User: What chemical problem does this site on the leucine rich repeat variant from Actinomycetes pose for a 73-residue minibinder?

Target: MIETVQEFIRLVNSADSADRKRAAWEEAQSSVWLTLIENHPEMRFWVAHNRTVPDDVLRKLASDLDWRVRDRIATKNACPSQILELLSHDENEAVASTVAGHPNTPTSALQGLERHPSGNVREKASRQLSKRGEPSVMSDNPASGGEHVQ

Starting binder: LANIDQDNMTFKELIEFVMSQDFSYVDLKKFKSQVAKKVKEHEKITKKEGKEITDEQKKQVVWKVLVKILDKE

The two are predicted to dock like this:
């Protein structure tokens, strides 16, 4: 367990890969995470990167000003669907793209992403819906035009 | 990794910076190959819309590739 803010910072900045793995995999008390987020903005990405960070901390980071922090939250395998729904409205195309490809993203959020200004986001959302067998809202149903005969 | 000042670099400068940093946890050959692949994938879709991929979009690809490599460490 990581017991202090300064221990986490040391582990993140260590040249030793074992120390960096500890920073990525070990638990800490919520007070350690919250102090890092509030007082050490350079550490927010590394807090987001840690695999044990509780959902209330993830939710705080999902609203961070830095898109790289928000994207790191969206990439997490176990990212809660509610956070992904929120991030489906993200101003940053790269974050929206991560959400569009995530297995936990709600169907309604994916359908909203089919209206995204970026073609990369739209195609990713449509592909994810197709993988789930769920209906597309904006597919321009080319099958109705006979394209399925291919 | 989080300390990279992307906003003050072009895509080319960012690639050169990452390649020069000798990050012990980054396979630099795999990094460069994955960036090229992902940029081309993004570029194909952008061109279908009659647009060119932006420098910002390319830099976002670099970041996502770095995070993916880091996740495997």
């Amino acid at each position: 367990m990581i017991e202090t803010v300064q221990e986490f910072i040391r582990l993140v900045n260590s040249a030793d890969s074992a120390d960096r793995k500890r920073a990525a995999w070990e638990e800490a008390q919520s007070s350690v995470w919250l102090t890092l987020i509030e007082n050490h903005p350079e550490m927010r990405f590394w807090v987001a990167h840690n695999r044990t960070v509780p959902d209330d901390v993830l939710r705080k980071l999902a609203s961070d000003l830095d898109w790289r922090v928000r994207d790191r939250i969206a990439t997490k395998n176990a990212c809660p669907s509610q956070i992904l729904e929120l991030l489906s409205h993200d101003e940053n195309e790269a974050v929206a793209s991560t959400v569009a490809g995530h297995p936990n993203t709600p169907t309604s959020a994916l359908q909203g992403l089919e209206r995204h200004p970026s073609g990369n986001v739209r195609e990713k959302a449509s592909r994810q819906l197709s993988k789930r067998g769920e209906p597309s809202v904006m597919s321009d149903n080319p099958a109705s035009g006979g394209e399925h005969v291919q | 990794l989080a300390n990279i000042d992307q906003d003050n670099m072009t895509f080319k400068e960012l690639i050169e910076f990452v390649m020069s940093q000798d990050f012990s946890y980054v396979d630099l050959k795999k990094f460069k190959s994955q960036v090229a692949k992902k940029v081309k994938e993004h570029e194909k879709i952008t061109k279908k819309e009659g647009k060119e991929i932006t420098d910002e979009q390319k830099k976002q690809v670099v970041w996502k590739v770095l995070v993916k490599i880091l996740d495997k460490e």

Reply: The mostly helical site mixes aromatic rings with charged and polar groups, so a binder must cover greasy surfaces while offering partners to the charges it screens from water. All structures and outcomes here are computed predictions, not measurements. Each variant is built on the baseline, the best design so far, and compared with it.

User: Suppose the binder has N to G at position 3 and V to T at position 67. N3 grazes target E42, and V67 rests on target F45. Does it become a poorer binder?

Reply: Yes, a poorer one in the predictions, so the baseline stays. G3 has no lasting contact, and T67 only brushes target F45 and R72. A hydroxyl may suit that aromatic neighbor less than a methyl, though glycine's flexibility could also matter.

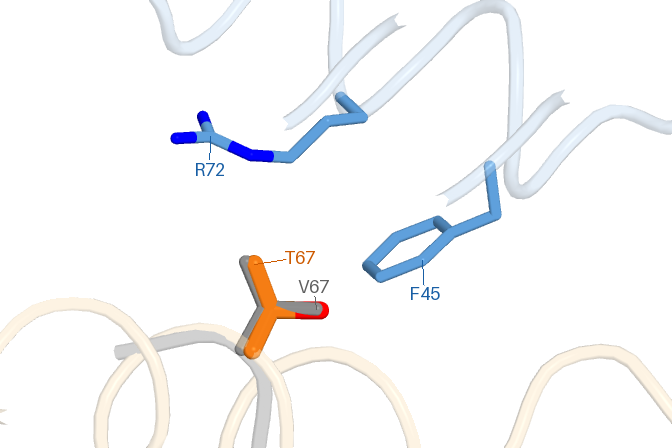
V to T at position 67, with the old side chain gray, the new one orange, and target F45 and R72 blue. These views use one predicted model apiece and draw its polar contacts as dashes; the text counts only contacts that most of the models share.

User: Take L to W at position 1, N to Y at 3, Q to M at 60 and W to E at 63. On the target, L1 touches W46, N3 grazes E42, Q60 meets W67 and A94, and W63 covers F45, W67 and R68. Would the grip tighten or loosen?

Reply: Loosen greatly, by prediction. W1 and M60 keep their partners, Y3 hydrogen-bonds to target D66 and R68, and binder V67 gains target R72, but E63 loses target F45. Replacing a broad ring with a charge among aromatics is a plausible cause.

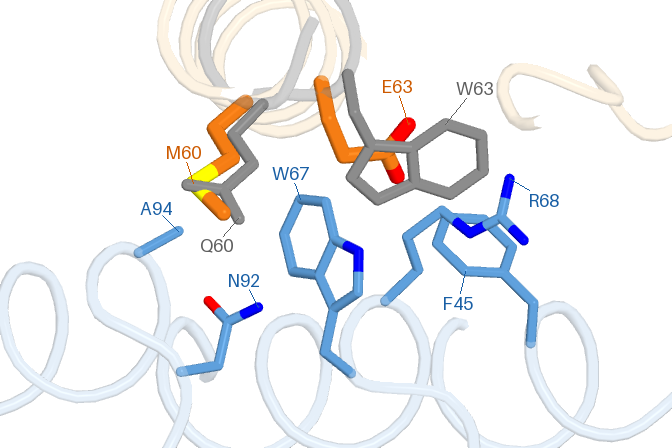
W to E at position 63 and Q to M at 60, with target F45, W67, R68 and A94.

User: What are K to Y at position 64 and D to L at 71 likely to do to binding? K64 hydrogen-bonds to target T98 and the A94 backbone, and binder D71 forms a salt bridge with target R72.

Reply: Likely diminish it sharply. Y64 merely skims target K124, L71 skims target H49, R72 and T75, and binder E73 loses its bridge to target R20. The greasier side chains apparently cannot replace those polar links.

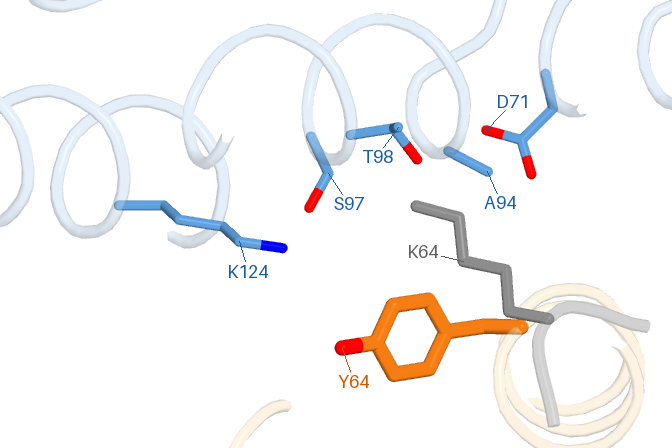
K to Y at position 64, with target A94, T98 and K124.

User: Are E to S at position 41, W to T at 63 and D to H at 71 harmful or helpful? E41 grazes target N120, W63 covers the target's aromatic patch, and binder D71 pairs with target R72.

Reply: Very harmful, the predictions suggest. No reliable bound arrangement emerges, so new contacts are unknown. Giving up both a large ring and a negative charge may remove too much support.

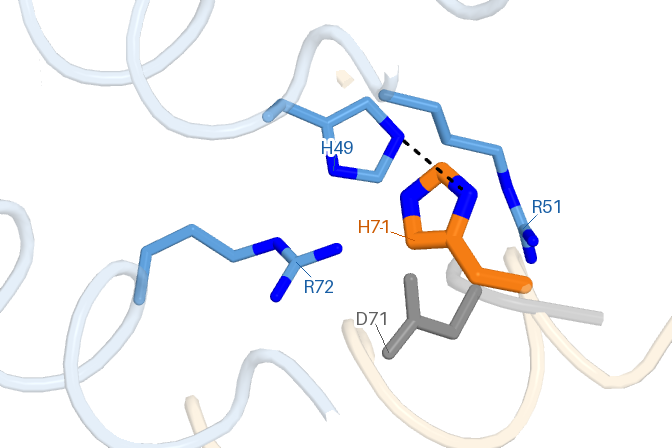
D to H at position 71, with target H49, R51 and R72.

User: Claim: Q to K at position 57, L to S at 70 and D to E at 71 make a better binder. Q57 hydrogen-bonds to target E93, L70 lies against target F45, W46 and H49, and binder D71 pairs with target R72. Agree or disagree?

Reply: Disagree; it is predicted to bind far worse and cannot be placed with confidence. Serine probably cannot cover the rings as leucine does, but its effect is not isolated.

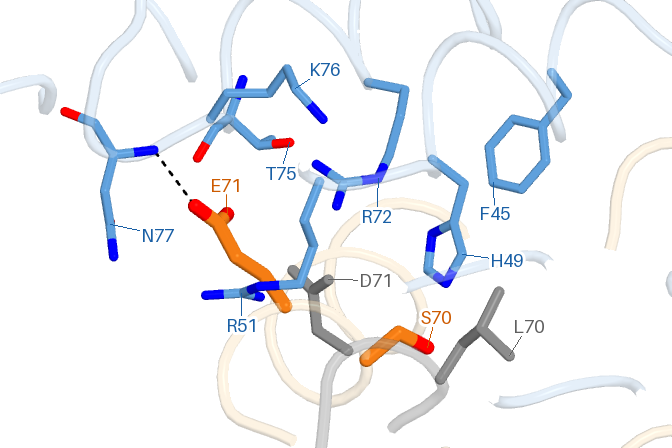
D to E at position 71 and L to S at 70, with target F45, H49, R51 and R72.

User: Are V to E at position 26, D to Y at 27 and V to N at 65 neutral for binding? None of the old residues holds a target contact.

Reply: No, they are predicted to be beneficial, and this variant becomes the baseline. The new residues make no lasting contact either, although binder A2 now leans on target W46. Any benefit seems indirect.

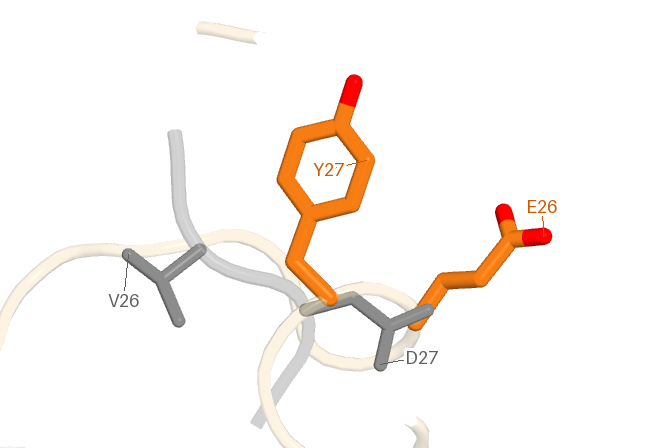
V to E at position 26 and D to Y at 27, with the old binder overlaid on the new pose and no target residue close enough to draw.

User: Suppose we add Q to A at position 6 and K to M at 58. Q6 touches and hydrogen-bonds to target R68, while K58 has no regular partner. Is the binder poorer?

Reply: No, it is modelled as a better one, and both mutations carry forward. A6 only brushes target R68, and M58 stays unengaged. The contacts do not explain the gain.

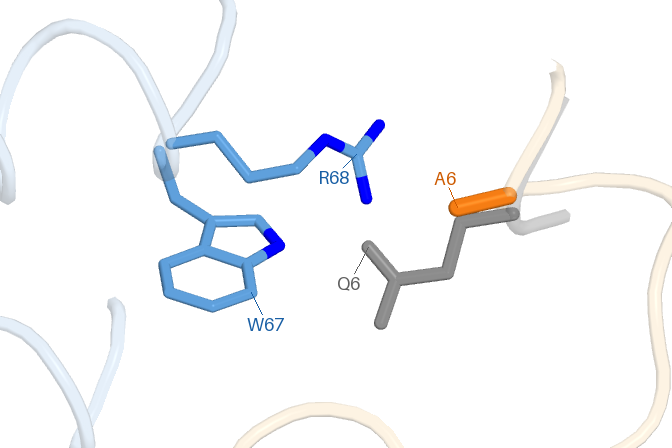
Q to A at position 6, with target W67 and R68.

User: Consider D to L at position 7, H to R at 42, E to R at 49 and V to E at 67. On the target, D7 pairs with R68, H42 hydrogen-bonds to E93 and N120, E49 holds R122 and the G119 backbone, and V67 touches F45 and R72. Tighter or looser?

Reply: Much looser, as computed. L7 and R49 lose their partners, R42 scarcely reaches target E93, and E67 sits near the target's own D71. Binder I45 also loses its packing. Broken salt bridges and charge repulsion probably outweigh new contacts with target R20 and H49.

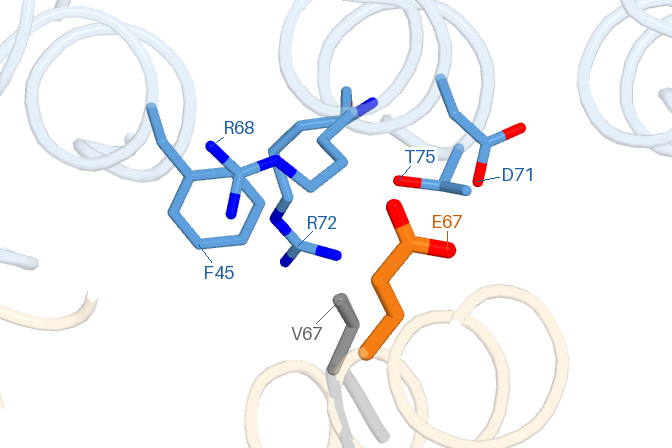
V to E at position 67, with target F45, D71 and R72.

User: What are S to K at position 33 and E to D at 49 likely to do? S33 has no stable contact, and E49 holds target G119 and R122.

Reply: Likely diminish binding severely. Neither new residue keeps a target contact. Aspartate is one carbon shorter than glutamate, which may make its reach more dependent on the surrounding sequence, though K33 could contribute.

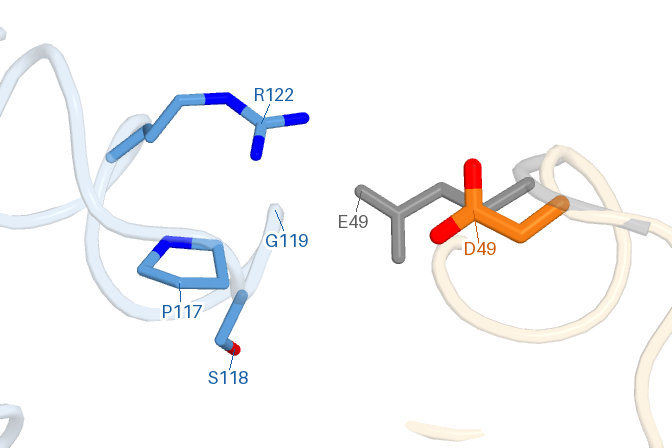
E to D at position 49, with target G119 and R122.

User: Take E to S at position 56, Q to F at 60, K to L at 64 and E to D at 73. On the target, E56 grazes W67, Q60 meets W67 and A94, K64 bonds to A94 and T98, and E73 pairs with R20. Harmful or helpful?

Reply: Strongly harmful, going by the predictions, with no dependable placement. Leucine cannot make lysine's side-chain hydrogen bonds and phenylalanine may crowd its neighbors, but the cause is unresolved.

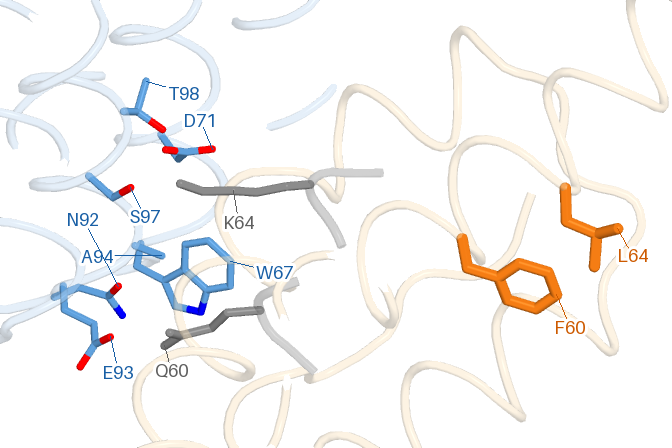
Q to F at position 60 and K to L at 64, overlaid on the earlier design's pose, with target W67, A94 and T98.

User: Claim: I to V at position 15, E to D at 49, Q to E at 60 and I to V at 69 beat the baseline. Neither isoleucine engages the target, E49 holds target G119 and R122, and Q60 meets target W67 and A94. Agree?

Reply: Disagree; expected binding is far worse, and the binder's position is uncertain. A charge beside target W67 could be costly, and trimming the isoleucines might loosen the binder's fold.

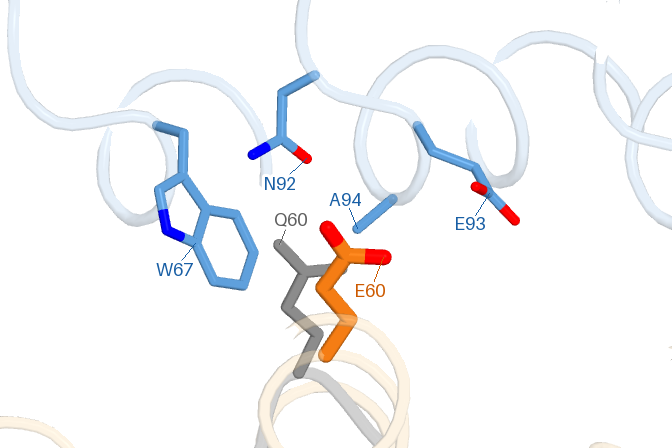
Q to E at position 60, with target W67, N92, E93 and A94.

User: Are K to D at position 38, T to N at 46 and E to D at 49 neutral? K38 has no lasting contact, T46 grazes target N120, and E49 holds target G119 and R122.

Reply: Yes, about neutral in the predictions, so the baseline stays. D38 and N46 are unengaged, while D49 loses the bond to target G119 but keeps the R122 bridge. That bridge may be enough here.

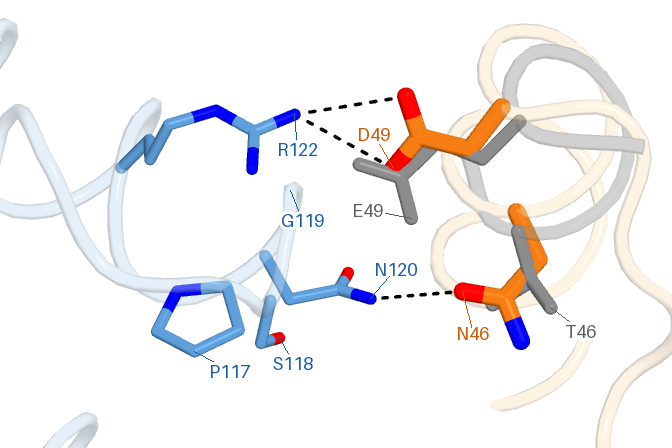
E to D at position 49 and T to N at 46, with target G119, N120 and R122.

User: Suppose E to D at position 49 comes with E to K at 52 and V to A at 62. Only E49 has steady partners, target G119 and R122. Is this a poorer binder?

Reply: Yes, a far poorer one, as modelled. None of the new residues holds the target, and the binder shifts. Its K12 gains target V12 and W46 and its I15 gains F45, but D7 and H42 lose their polar links. The new packing seems insufficient compensation.

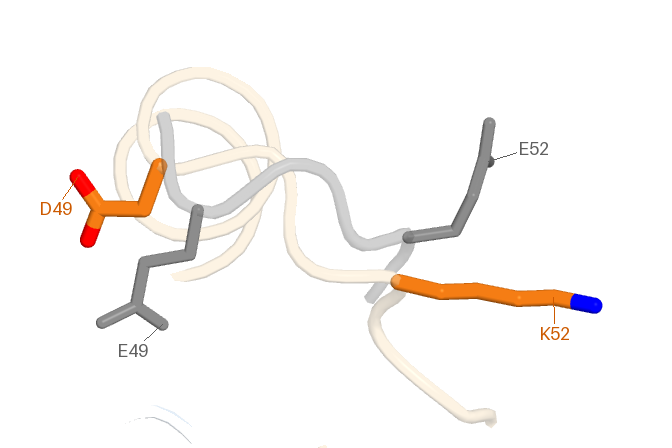
E to D at position 49 and E to K at 52, with the old binder overlaid on the new pose and no target residue near enough to draw.

User: Would Y to E at position 27 and V to T at 67 tighten or loosen the grip? Y27 has no regular partner, and V67 rests on target F45 and R72.

Reply: Loosen it greatly, the predictions say. T67 keeps target F45 but loses R72. Every variant with a polar replacement here fares worse, suggesting a nonpolar preference, though each carries other mutations.

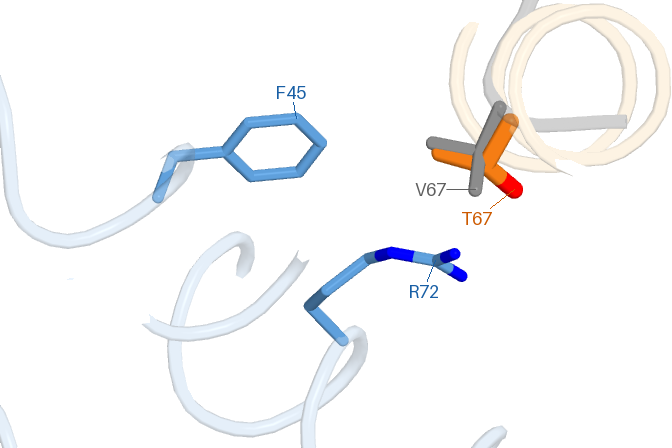
V to T at position 67, with target F45 and R72.

User: What are Y to K at position 25, K to D at 30, E to D at 49 and D to E at 55 likely to do? In the baseline, only E49 engages the target, at G119 and R122.

Reply: Likely enhance binding, and this variant becomes the baseline. D49 keeps both the backbone hydrogen bond and the salt bridge, while the other three stay unengaged. Aspartate can evidently reach in this setting, but preserved contacts do not explain an improvement.

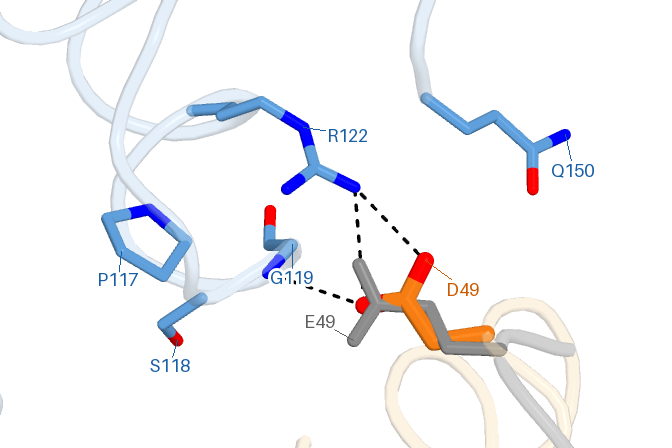
E to D at position 49, with target G119, R122 and Q150.

User: Take H to F at position 42, Q to R at 57, K to E at 64 and E to D at 73. On the target, H42 bonds to E93 and N120, Q57 to E93, and K64 to A94 and T98, while E73 pairs with R20. Harmful or helpful?

Reply: Very harmful, by prediction. R57 gains a salt bridge with target E93, but F42 only rests on target N120, E64 approaches the like-charged target D71, and D73 just brushes target K21. Binder I45 also loses target E123. Lost polar links and repulsion probably outweigh the new bridge.

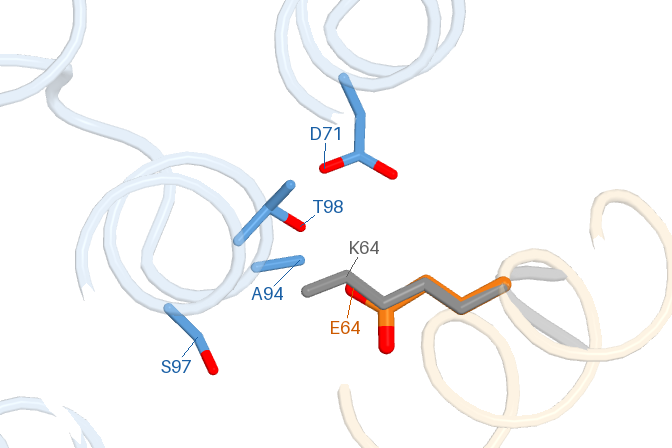
K to E at position 64, with target D71, A94 and T98.

User: Which design is best overall?

Reply: The one carrying A6, K25, E26, Y27, D30, D49, E55, M58 and N65. It is predicted to bind far better than the start, with a confidently modelled interface.

Final binder: LANIDADNMTFKELIEFVMSQDFSKEYLKDFKSQVAKKVKEHEKITKKDGKEITEEQMKQVVWKNLVKILDKE

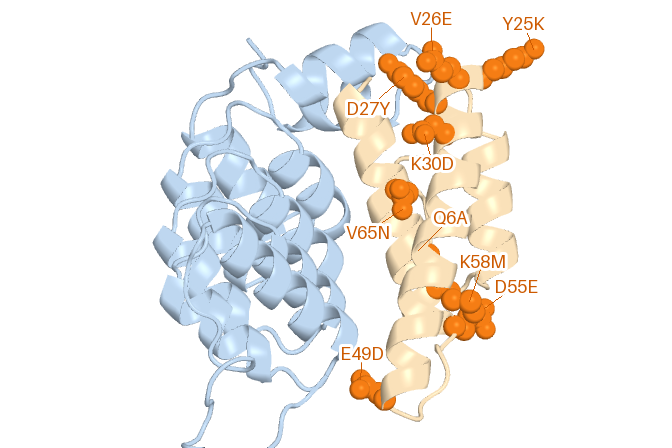
The final complex, with the target pale blue, the binder pale orange and side chains that differ from the start as orange spheres.

User: What does this target want from a binder?

Reply: The predictions favor nonpolar cover for the target's F45, W46 and W67, supplied by a large aromatic at binder position 63 and aliphatic side chains at 1, 2, 67 and 70.

Around that patch, they favor matched polar groups. Binder H42, T46 and Q57 hydrogen-bond to target E93 or N120, with I45 packing alongside. Binder Q60 bonds to target N92, and K64 to target A94 and T98. Binder acids meet target arginines: D7 with R68, D49 with R122, D71 with R51 and R72, and E73 with R20. Either acid can serve at 49, but aspartate holds on only in some settings.

The predictions disfavor small or polar replacements over the aromatic patch, acids at 64 or 67 near target D71, and loss of those salt bridges. The improving variants mostly alter residues outside the interface while preserving its main contacts. Since mutations always come in groups here, each single-position preference remains an inference.